# A minibinder against a YolD-like protein from Niallia

The binder covers two neighbouring patches on its target, a YolD-like family protein from Niallia. One is a helical face bearing tyrosines and glutamates. The other is a strand, with an exposed phenylalanine and backbone groups free to hydrogen bond, that runs into a loop. The 94-residue minibinder meets this surface with its first two helices and the loop between them.

Target sequence: MDNLKIKQNEVNDYLLENNTLIYEAMEYNWPLNFEYKTENNNETITGTTVFIDYQRDELRIQKTNGHFQFLSFSSIKKVSRNR

Starting binder: SKKEKLIRILRRMFRNFLKNLSSYDLSEEDIKDYLKDLLKTMIEIAKQYGFKLSYPSDEVISKILKEVVEYVKNGDSVIPEAMEKFLAILIKEQ

Folding the sequences together gives this model.
């Protein structure tokens, strides 16, 4: 429990650091750049966050082409405004 | 204004929370836990905007929870009055 709690806190810390930006962008419909880890690579997508799923621990991102991508909270390394 | 922007963002956060509740069959205990986490996050965001928002009492949390459960059960997606009263503290105290 305590070791899992420590890992969960680290994941929550990353999301907490970006919470303000993500909710702000959701309200004003700003696109964001999401840098995230895949199994062996770091990748980046640009899109708007349309839903934060607490049960799946995922963001639902609508990309500029209209398609959805789901990013788990734990995969997200960096969130920034699209400039 | 900066206060109006903050309140809009906090309402967005709460609407996302309500959407989660309508999307999943969560126990009242799970709903309460998510609500507590949401309130903590709201306080941190308010702090980043330069406003102090105190963590609500157990009585206020219970009131918000009761209204949330009732509204979701009836298919209502409107922000509960208890939650609007909590957000109104920012308006009055700033």
């Amino acid at each position: 429990m305590d070791n899992l709690k420590i890992k969960q806190n680290e994941v929550n810390d990353y999301l907490l650091e970006n919470n303000t930006l993500i909710y702000e962008a959701m309200e004003y419909n700003w696109p964001l750049n999401f840098e995230y880890k895949t199994e062996n690579n770091n990748e980046t997508i640009t899109g708007t966050t349309v839903f934060i799923d607490y049960q799946r621990d995922e963001l639902r991102i609508q990309k500029t082409n209209g398609h959805f991508q789901f990013l788990s909270f734990s995969s997200i390394k960096k969130v920034s405004r699209n400039r | 204004s900066k206060k109006e922007k903050l309140i809009r963002i906090l309402r967005r956060m709460f609407r996302n929370f309500l959407k989660n509740l309508s999307s999943y069959d969560l126990s009242e205990e799970d709903i309460k836990d998510y609500l507590k986490d949401l309130l903590k996050t709201m306080i941190e965001i308010a702090k980043q905007y330069g406003f102090k928002l105190s963590y609500p009492s157990d009585e206020v949390i219970s009131k918000i929870l009761k209204e949330v459960v009732e509204y979701v059960k009836n298919g209502d997606s409107v922000i509960p009055e208890a939650m609007e009263k909590f957000l109104a503290i920012l308006i009055k105290e700033q």

All structures and binding changes here are computational predictions, and none has been confirmed by measurement. Each candidate carries one or two replacements in the binder and is compared with the baseline, the best design up to that point.

## The two helices and their connecting loop

Ile9His, in helix 1, is predicted to bind much more weakly. The isoleucine packs against target Tyr23 and Glu24, whereas the histidine candidate has no reliable docked position. A polar ring probably fits poorly in a space suited to a branched hydrocarbon.

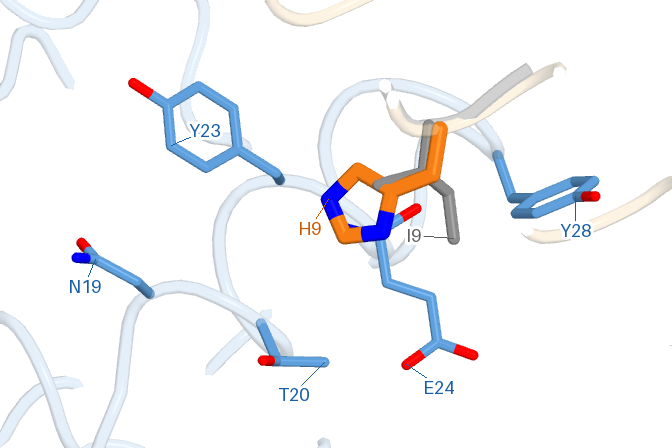
Ile9His, overlaid on the earlier design's pose near target Asn19, Thr20, Tyr23, Glu24 and Tyr28, with the old side chain gray, the new one orange and target residues blue. Each close-up shows one of several predicted models, with close polar atoms joined by dashes; the description keeps to bonds found in a majority of the models.

Tyr34Leu, in helix 2, is predicted to be helpful and becomes the baseline. The tyrosine rests on target Tyr54, while leucine only grazes that ring, Gln8 and Gln55. Elsewhere, binder Glu44 gains contact with target Leu16. The smaller side chain may let the helix settle differently, since its own contacts do not explain the gain.

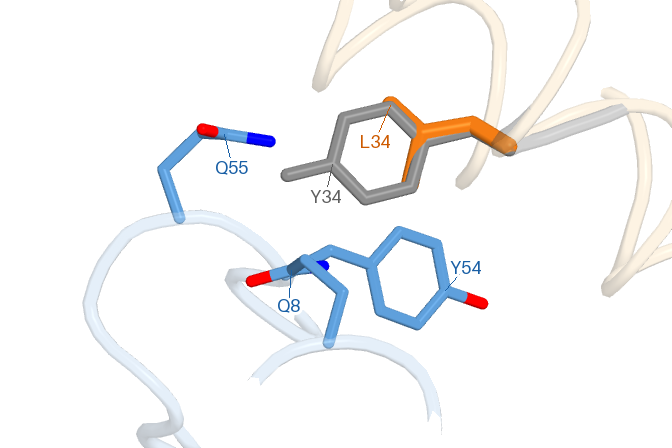
Tyr34Leu near target Gln8, Tyr54 and Gln55, with the old binder overlaid on the new pose.

With Lys19Arg/Leu26Gly, in helix 1 and the loop, the modelled interaction gets weaker. Arginine keeps the lysine's packing on target Phe51 and adds a hydrogen bond to the Val50 backbone, but still puts positive charge near Arg60. Glycine gives up the leucine's contact with target Gln55. Binder Asn20 gains a backbone hydrogen bond to Gln55, but binder Tyr24 loses target Asp53 and binder Lys5 loses target Tyr28. A loosened loop could be responsible, though the replacements are not separated.

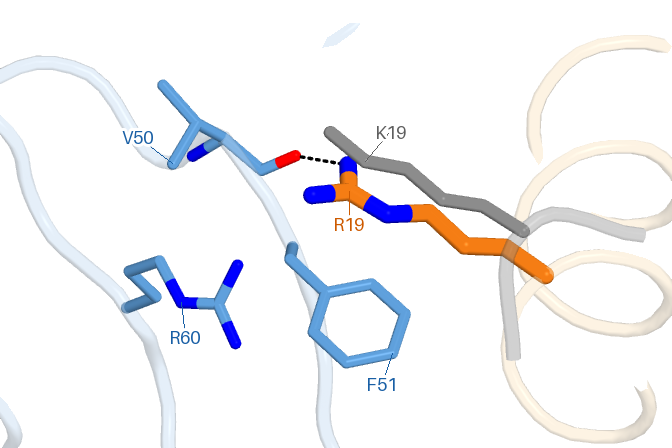
Lys19Arg beside target Val50, Phe51 and Arg60.

The predicted effect of Leu26Ala alone is strongly negative. Alanine's methyl group has no lasting contact with the target, which suggests that this loop position needs leucine's reach to pack on target Gln55.

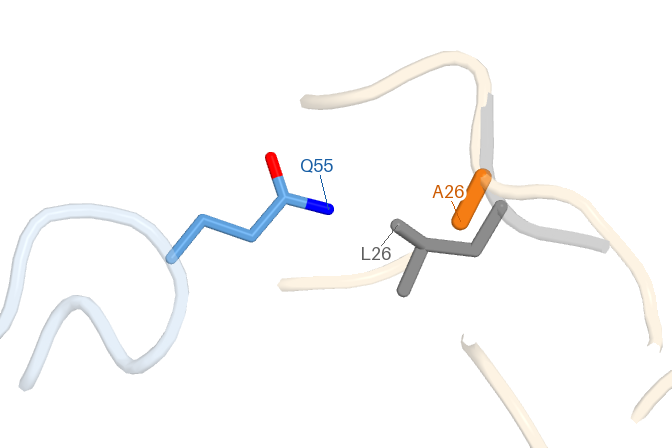
Leu26Ala beside target Gln55.

## Contacts along the target helix

Arg8Tyr/Arg12His, both in helix 1, is predicted to be very harmful. In the baseline both arginines form salt bridges with target Glu27, while Arg8 also lies against target Tyr28 and Arg12 against Met26. The candidate cannot be placed with confidence. Exchanging both flexible cations for largely neutral rings may spoil charge pairing and fit together.

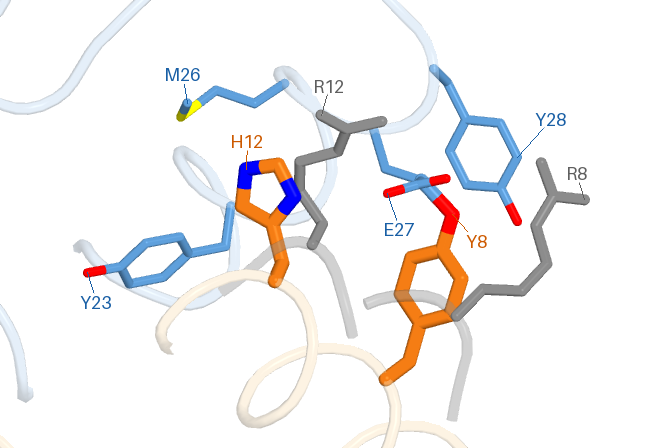
Arg8Tyr/Arg12His near target Tyr23, Met26, Glu27 and Tyr28.

Gln48Asn, in helix 2, is predicted to bind more weakly. Glutamine hydrogen bonds to target Thr20. Asparagine offers the same amide on a chain one carbon shorter and hardly reaches the threonine, so length appears to matter.

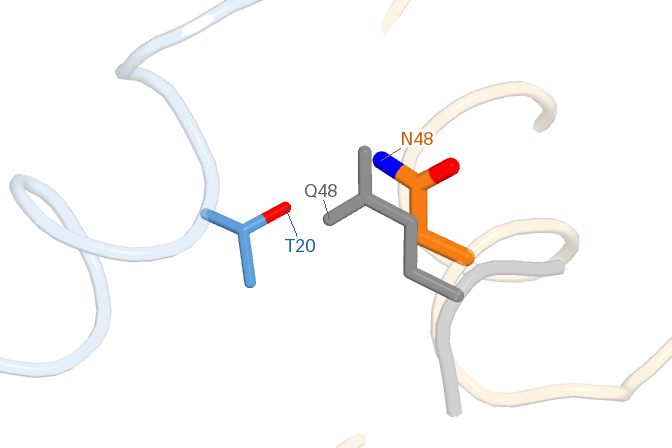
Gln48Asn beside target Thr20.

Arg8Gly/Asp33Asn leaves the modelled interaction about the same and is not carried forward. Glycine in helix 1 loses the salt bridge to target Glu27 and the packing on Tyr28. Asparagine in helix 2 loses the aspartate's salt bridge to the target's Lys5. Both charge pairs seem dispensable, perhaps because water competes for them, and binder Arg12 remains available to Glu27.

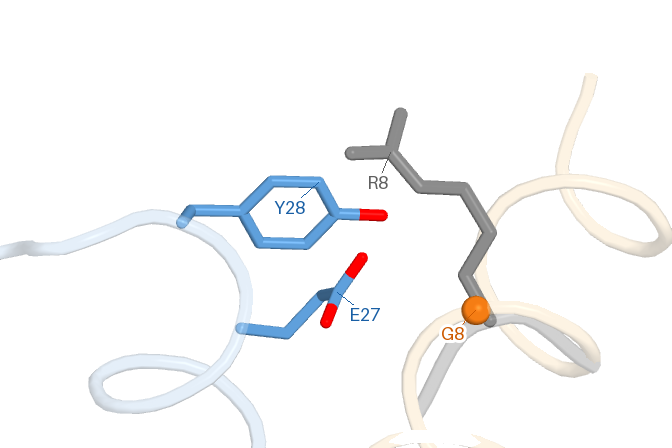
Arg8Gly near target Glu27 and Tyr28.

## The face of helix 2

Asp37Phe/Ile45Val is predicted to bind more tightly, and both replacements join the baseline. Asp37 only skims target Asn9 and Asn12, whereas phenylalanine packs on target Tyr54. Valine keeps the isoleucine's contact with target Thr20 but not Asn19. In helix 1, Ile9 gains target Glu27 and Tyr28, Asn16 gains target Tyr23, and Lys5 loses its salt bridge to target Glu24. Covering an exposed tyrosine with another ring is a plausible benefit, but neither replacement is tested alone.

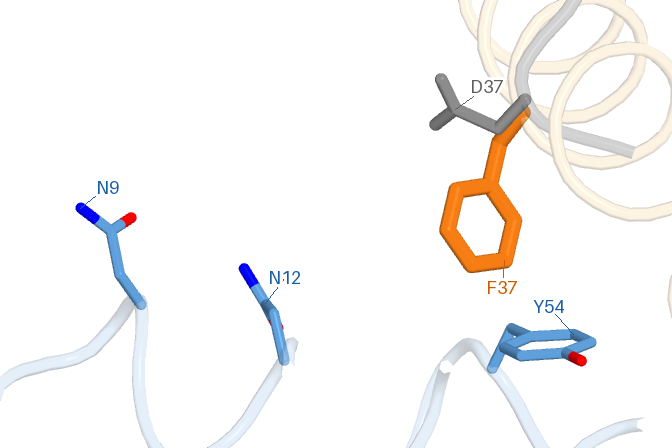
Asp37Phe with target Asn9, Asn12 and Tyr54.

## Helix 1 around target Tyr23 and the strand

Ile9Val/Arg12Lys is predicted to be harmless but no better, so the baseline stays. Valine still packs on target Tyr23 and Glu24, without reaching Glu27 or Tyr28. Lysine lies along target Met26 and Glu27 as arginine does, but without the salt bridge. Preserving each side chain's general character seems to be enough here.

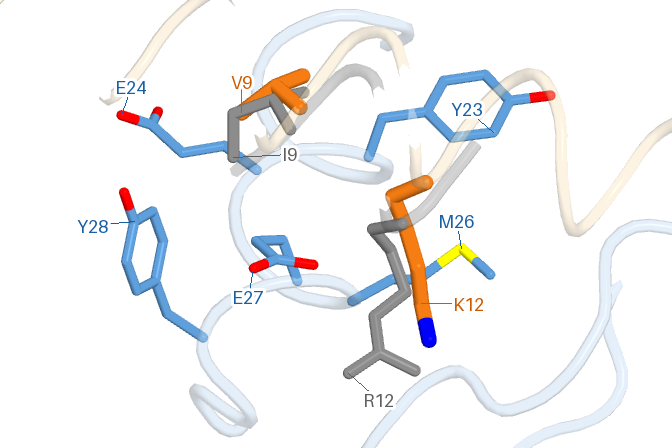
Ile9Val/Arg12Lys against target Tyr23, Glu24, Met26, Glu27 and Tyr28.

For Met13Phe, the predicted effect is negative. Both side chains pack on target Tyr23. Binder Arg12, Leu38 and Thr41 gain contacts with target Tyr23, Tyr54 and Leu16 respectively, but Ile9 loses its packing on target Glu27 and Tyr28, and Arg12 its packing on Glu27. The rigid ring may shift helix 1 where flexible methionine adapts.

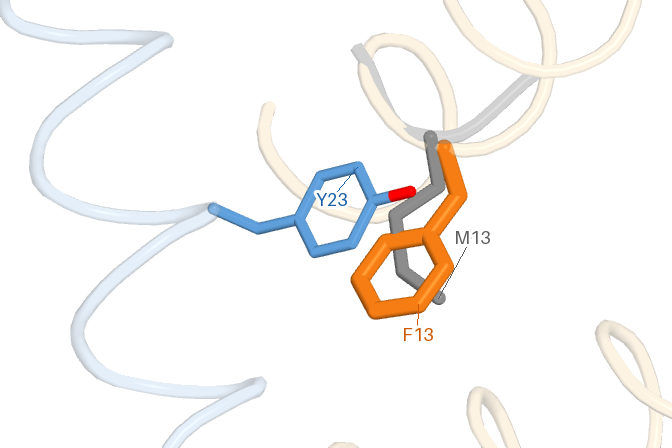
Met13Phe against target Tyr23.

Met13Trp is also predicted to bind more weakly. Tryptophan keeps the contact with target Tyr23, and binder Leu38 gains target Tyr54, but binder Asn16 loses its packing on Tyr23. Both aromatic replacements suggest that there is little room for extra bulk.

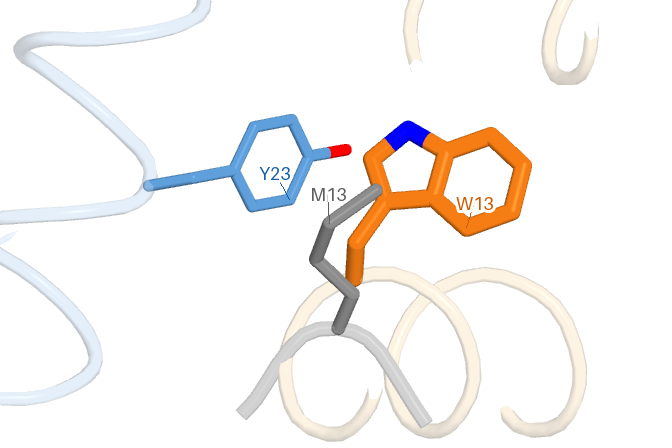
Met13Trp against target Tyr23.

The modelled interaction gets far weaker with Asn16Leu. The asparagine sits among target Tyr23, Phe51 and Ile52 and hydrogen bonds to the Ile52 backbone. The leucine candidate yields no dependable binding arrangement. Leucine is similar in size but cannot make that bond, and would probably bury a polar backbone group without a partner.

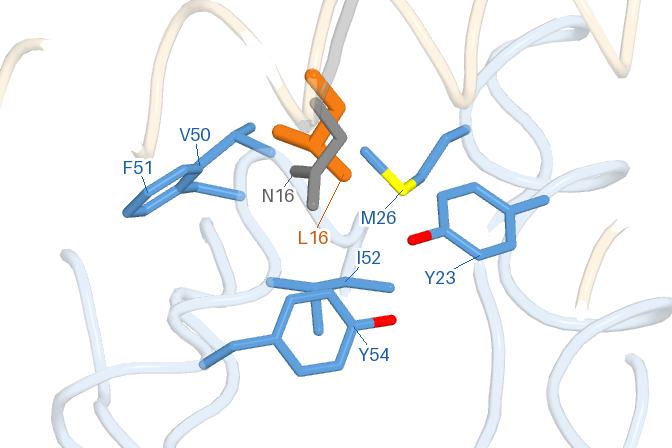
Asn16Leu, overlaid on the earlier design's pose, with target Tyr23, Met26, Val50, Phe51, Ile52 and Tyr54.

## The binder loop and the flanking helices

Tyr24Ser/Leu26His, both in the loop, is predicted to be harmful. Tyr24 hydrogen bonds to target Asp53 and Arg56 and packs on Asp53 and Gln55, while the short serine just brushes Gln55. Histidine trades the leucine's packing on Gln55 for a hydrogen bond, and binder Leu34 loses target Tyr54. The new bond apparently does not make up for these losses.

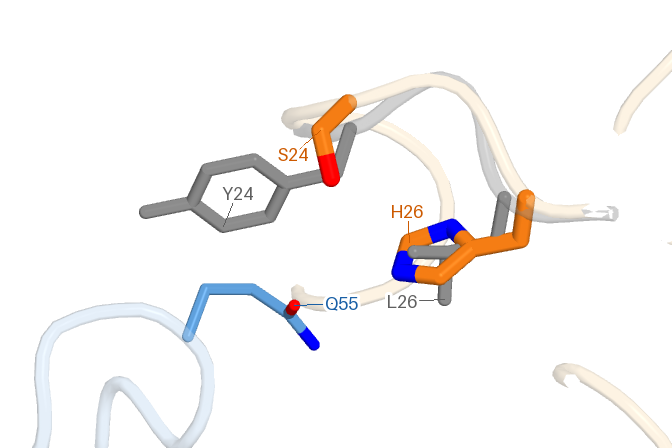
Tyr24Ser/Leu26His near target Gln55, with the old binder overlaid on the new pose.

The predicted effect of Thr41Leu, in helix 2, is neutral, and it is not kept. Both residues pack on target Asn19, so the added hydrocarbon finds no new partner.

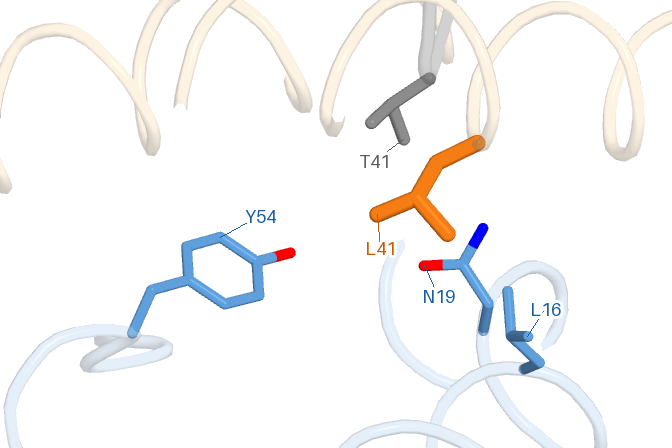
Thr41Leu near target Leu16, Asn19 and Tyr54.

Leu26Val is predicted to bind more weakly. Valine is hydrophobic but shorter, and like glycine and alanine it fails to hold target Gln55. Reach again seems important, although the contacts do not explain why alanine costs the most.

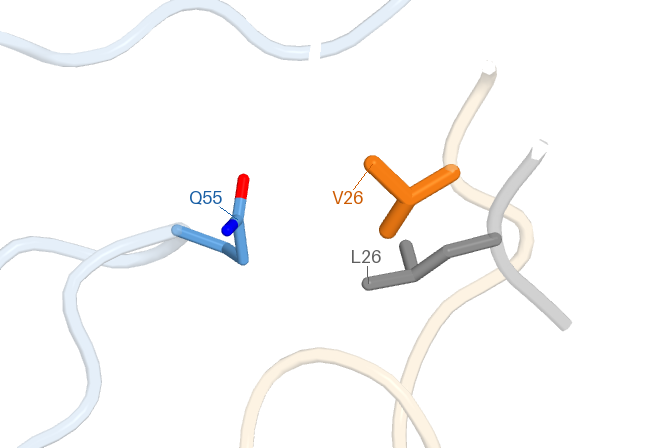
Leu26Val beside target Gln55.

With Arg12His alone, in helix 1, the modelled interaction gets weaker. Histidine still packs on target Met26 and Glu27, but a hydrogen bond takes the place of the salt bridge, and binder Arg8 loses target Tyr28. Since the lysine candidate tolerates losing that bridge, a long, positive side chain may matter more than the bridge itself. The drop is smaller than for Arg8Tyr/Arg12His, though that candidate has an earlier baseline.

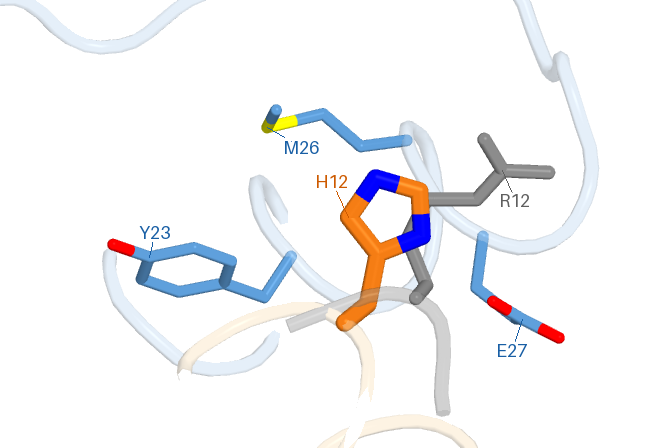
Arg12His near target Tyr23, Met26 and Glu27.

Lys19Phe/Val45His, one in each helix, is predicted to bind much more weakly. Phenylalanine keeps the packing on target Phe51 and removes the like charge near Arg60. Histidine keeps the packing on target Thr20 and adds a hydrogen bond to it. Binder Lys5 regains its salt bridge with target Glu24, while Thr41 loses target Asn19. These mostly favorable contacts do not account for the large drop, and neither replacement can be singled out.

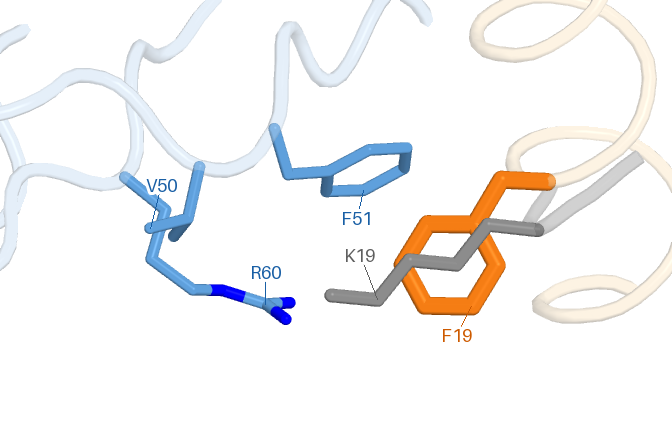
Lys19Phe beside target Val50, Phe51 and Arg60.

## What the target wants from a binder

The best design carries Tyr34Leu/Asp37Phe/Ile45Val. It is predicted to bind more tightly than the starting binder, and its interface is modelled with confidence.

Best design: SKKEKLIRILRRMFRNFLKNLSSYDLSEEDIKDLLKFLLKTMIEVAKQYGFKLSYPSDEVISKILKEVVEYVKNGDSVIPEAMEKFLAILIKEQ

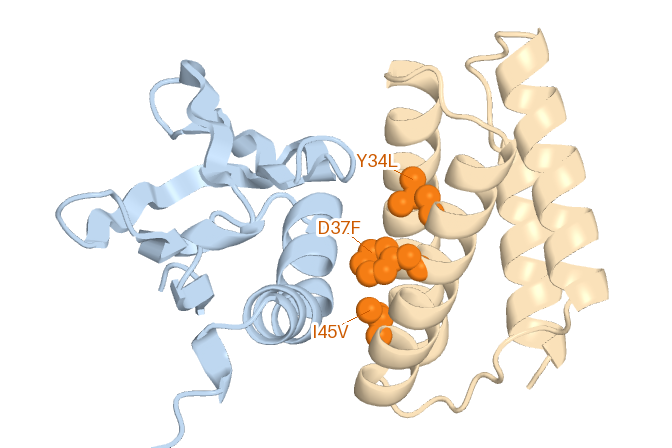
The whole final complex, with the target pale blue, the binder pale orange and side chains that differ from the start as orange spheres.

Along the target strand and loop, the predictions favor precise polar contacts. Binder Asn16 and Asn20 hydrogen bond to the target backbone at Ile52 and Tyr54, and binder Tyr24 reaches target Asp53 and Arg56, although Asn20 is never varied and Tyr24 only in a pair. Position 26 does best with leucine against target Gln55.

Against the target helix, they favor a branched aliphatic residue at binder position 9, flexible methionine at 13, a long cation at 12 and glutamine at 48 to reach target Thr20. Positions 8, 33 and 41 look more forgiving. Every retained replacement lies in helix 2, where Leu34 and Phe37 cover target Tyr54 and Val45 rests on target Thr20.

The predictions argue against rings at binder positions 9, 12 and 13, against losing the amide at 16, and against shorter side chains at 26 and 48. A new hydrogen bond is not enough by itself, as several candidates gain one and are still predicted to bind more weakly.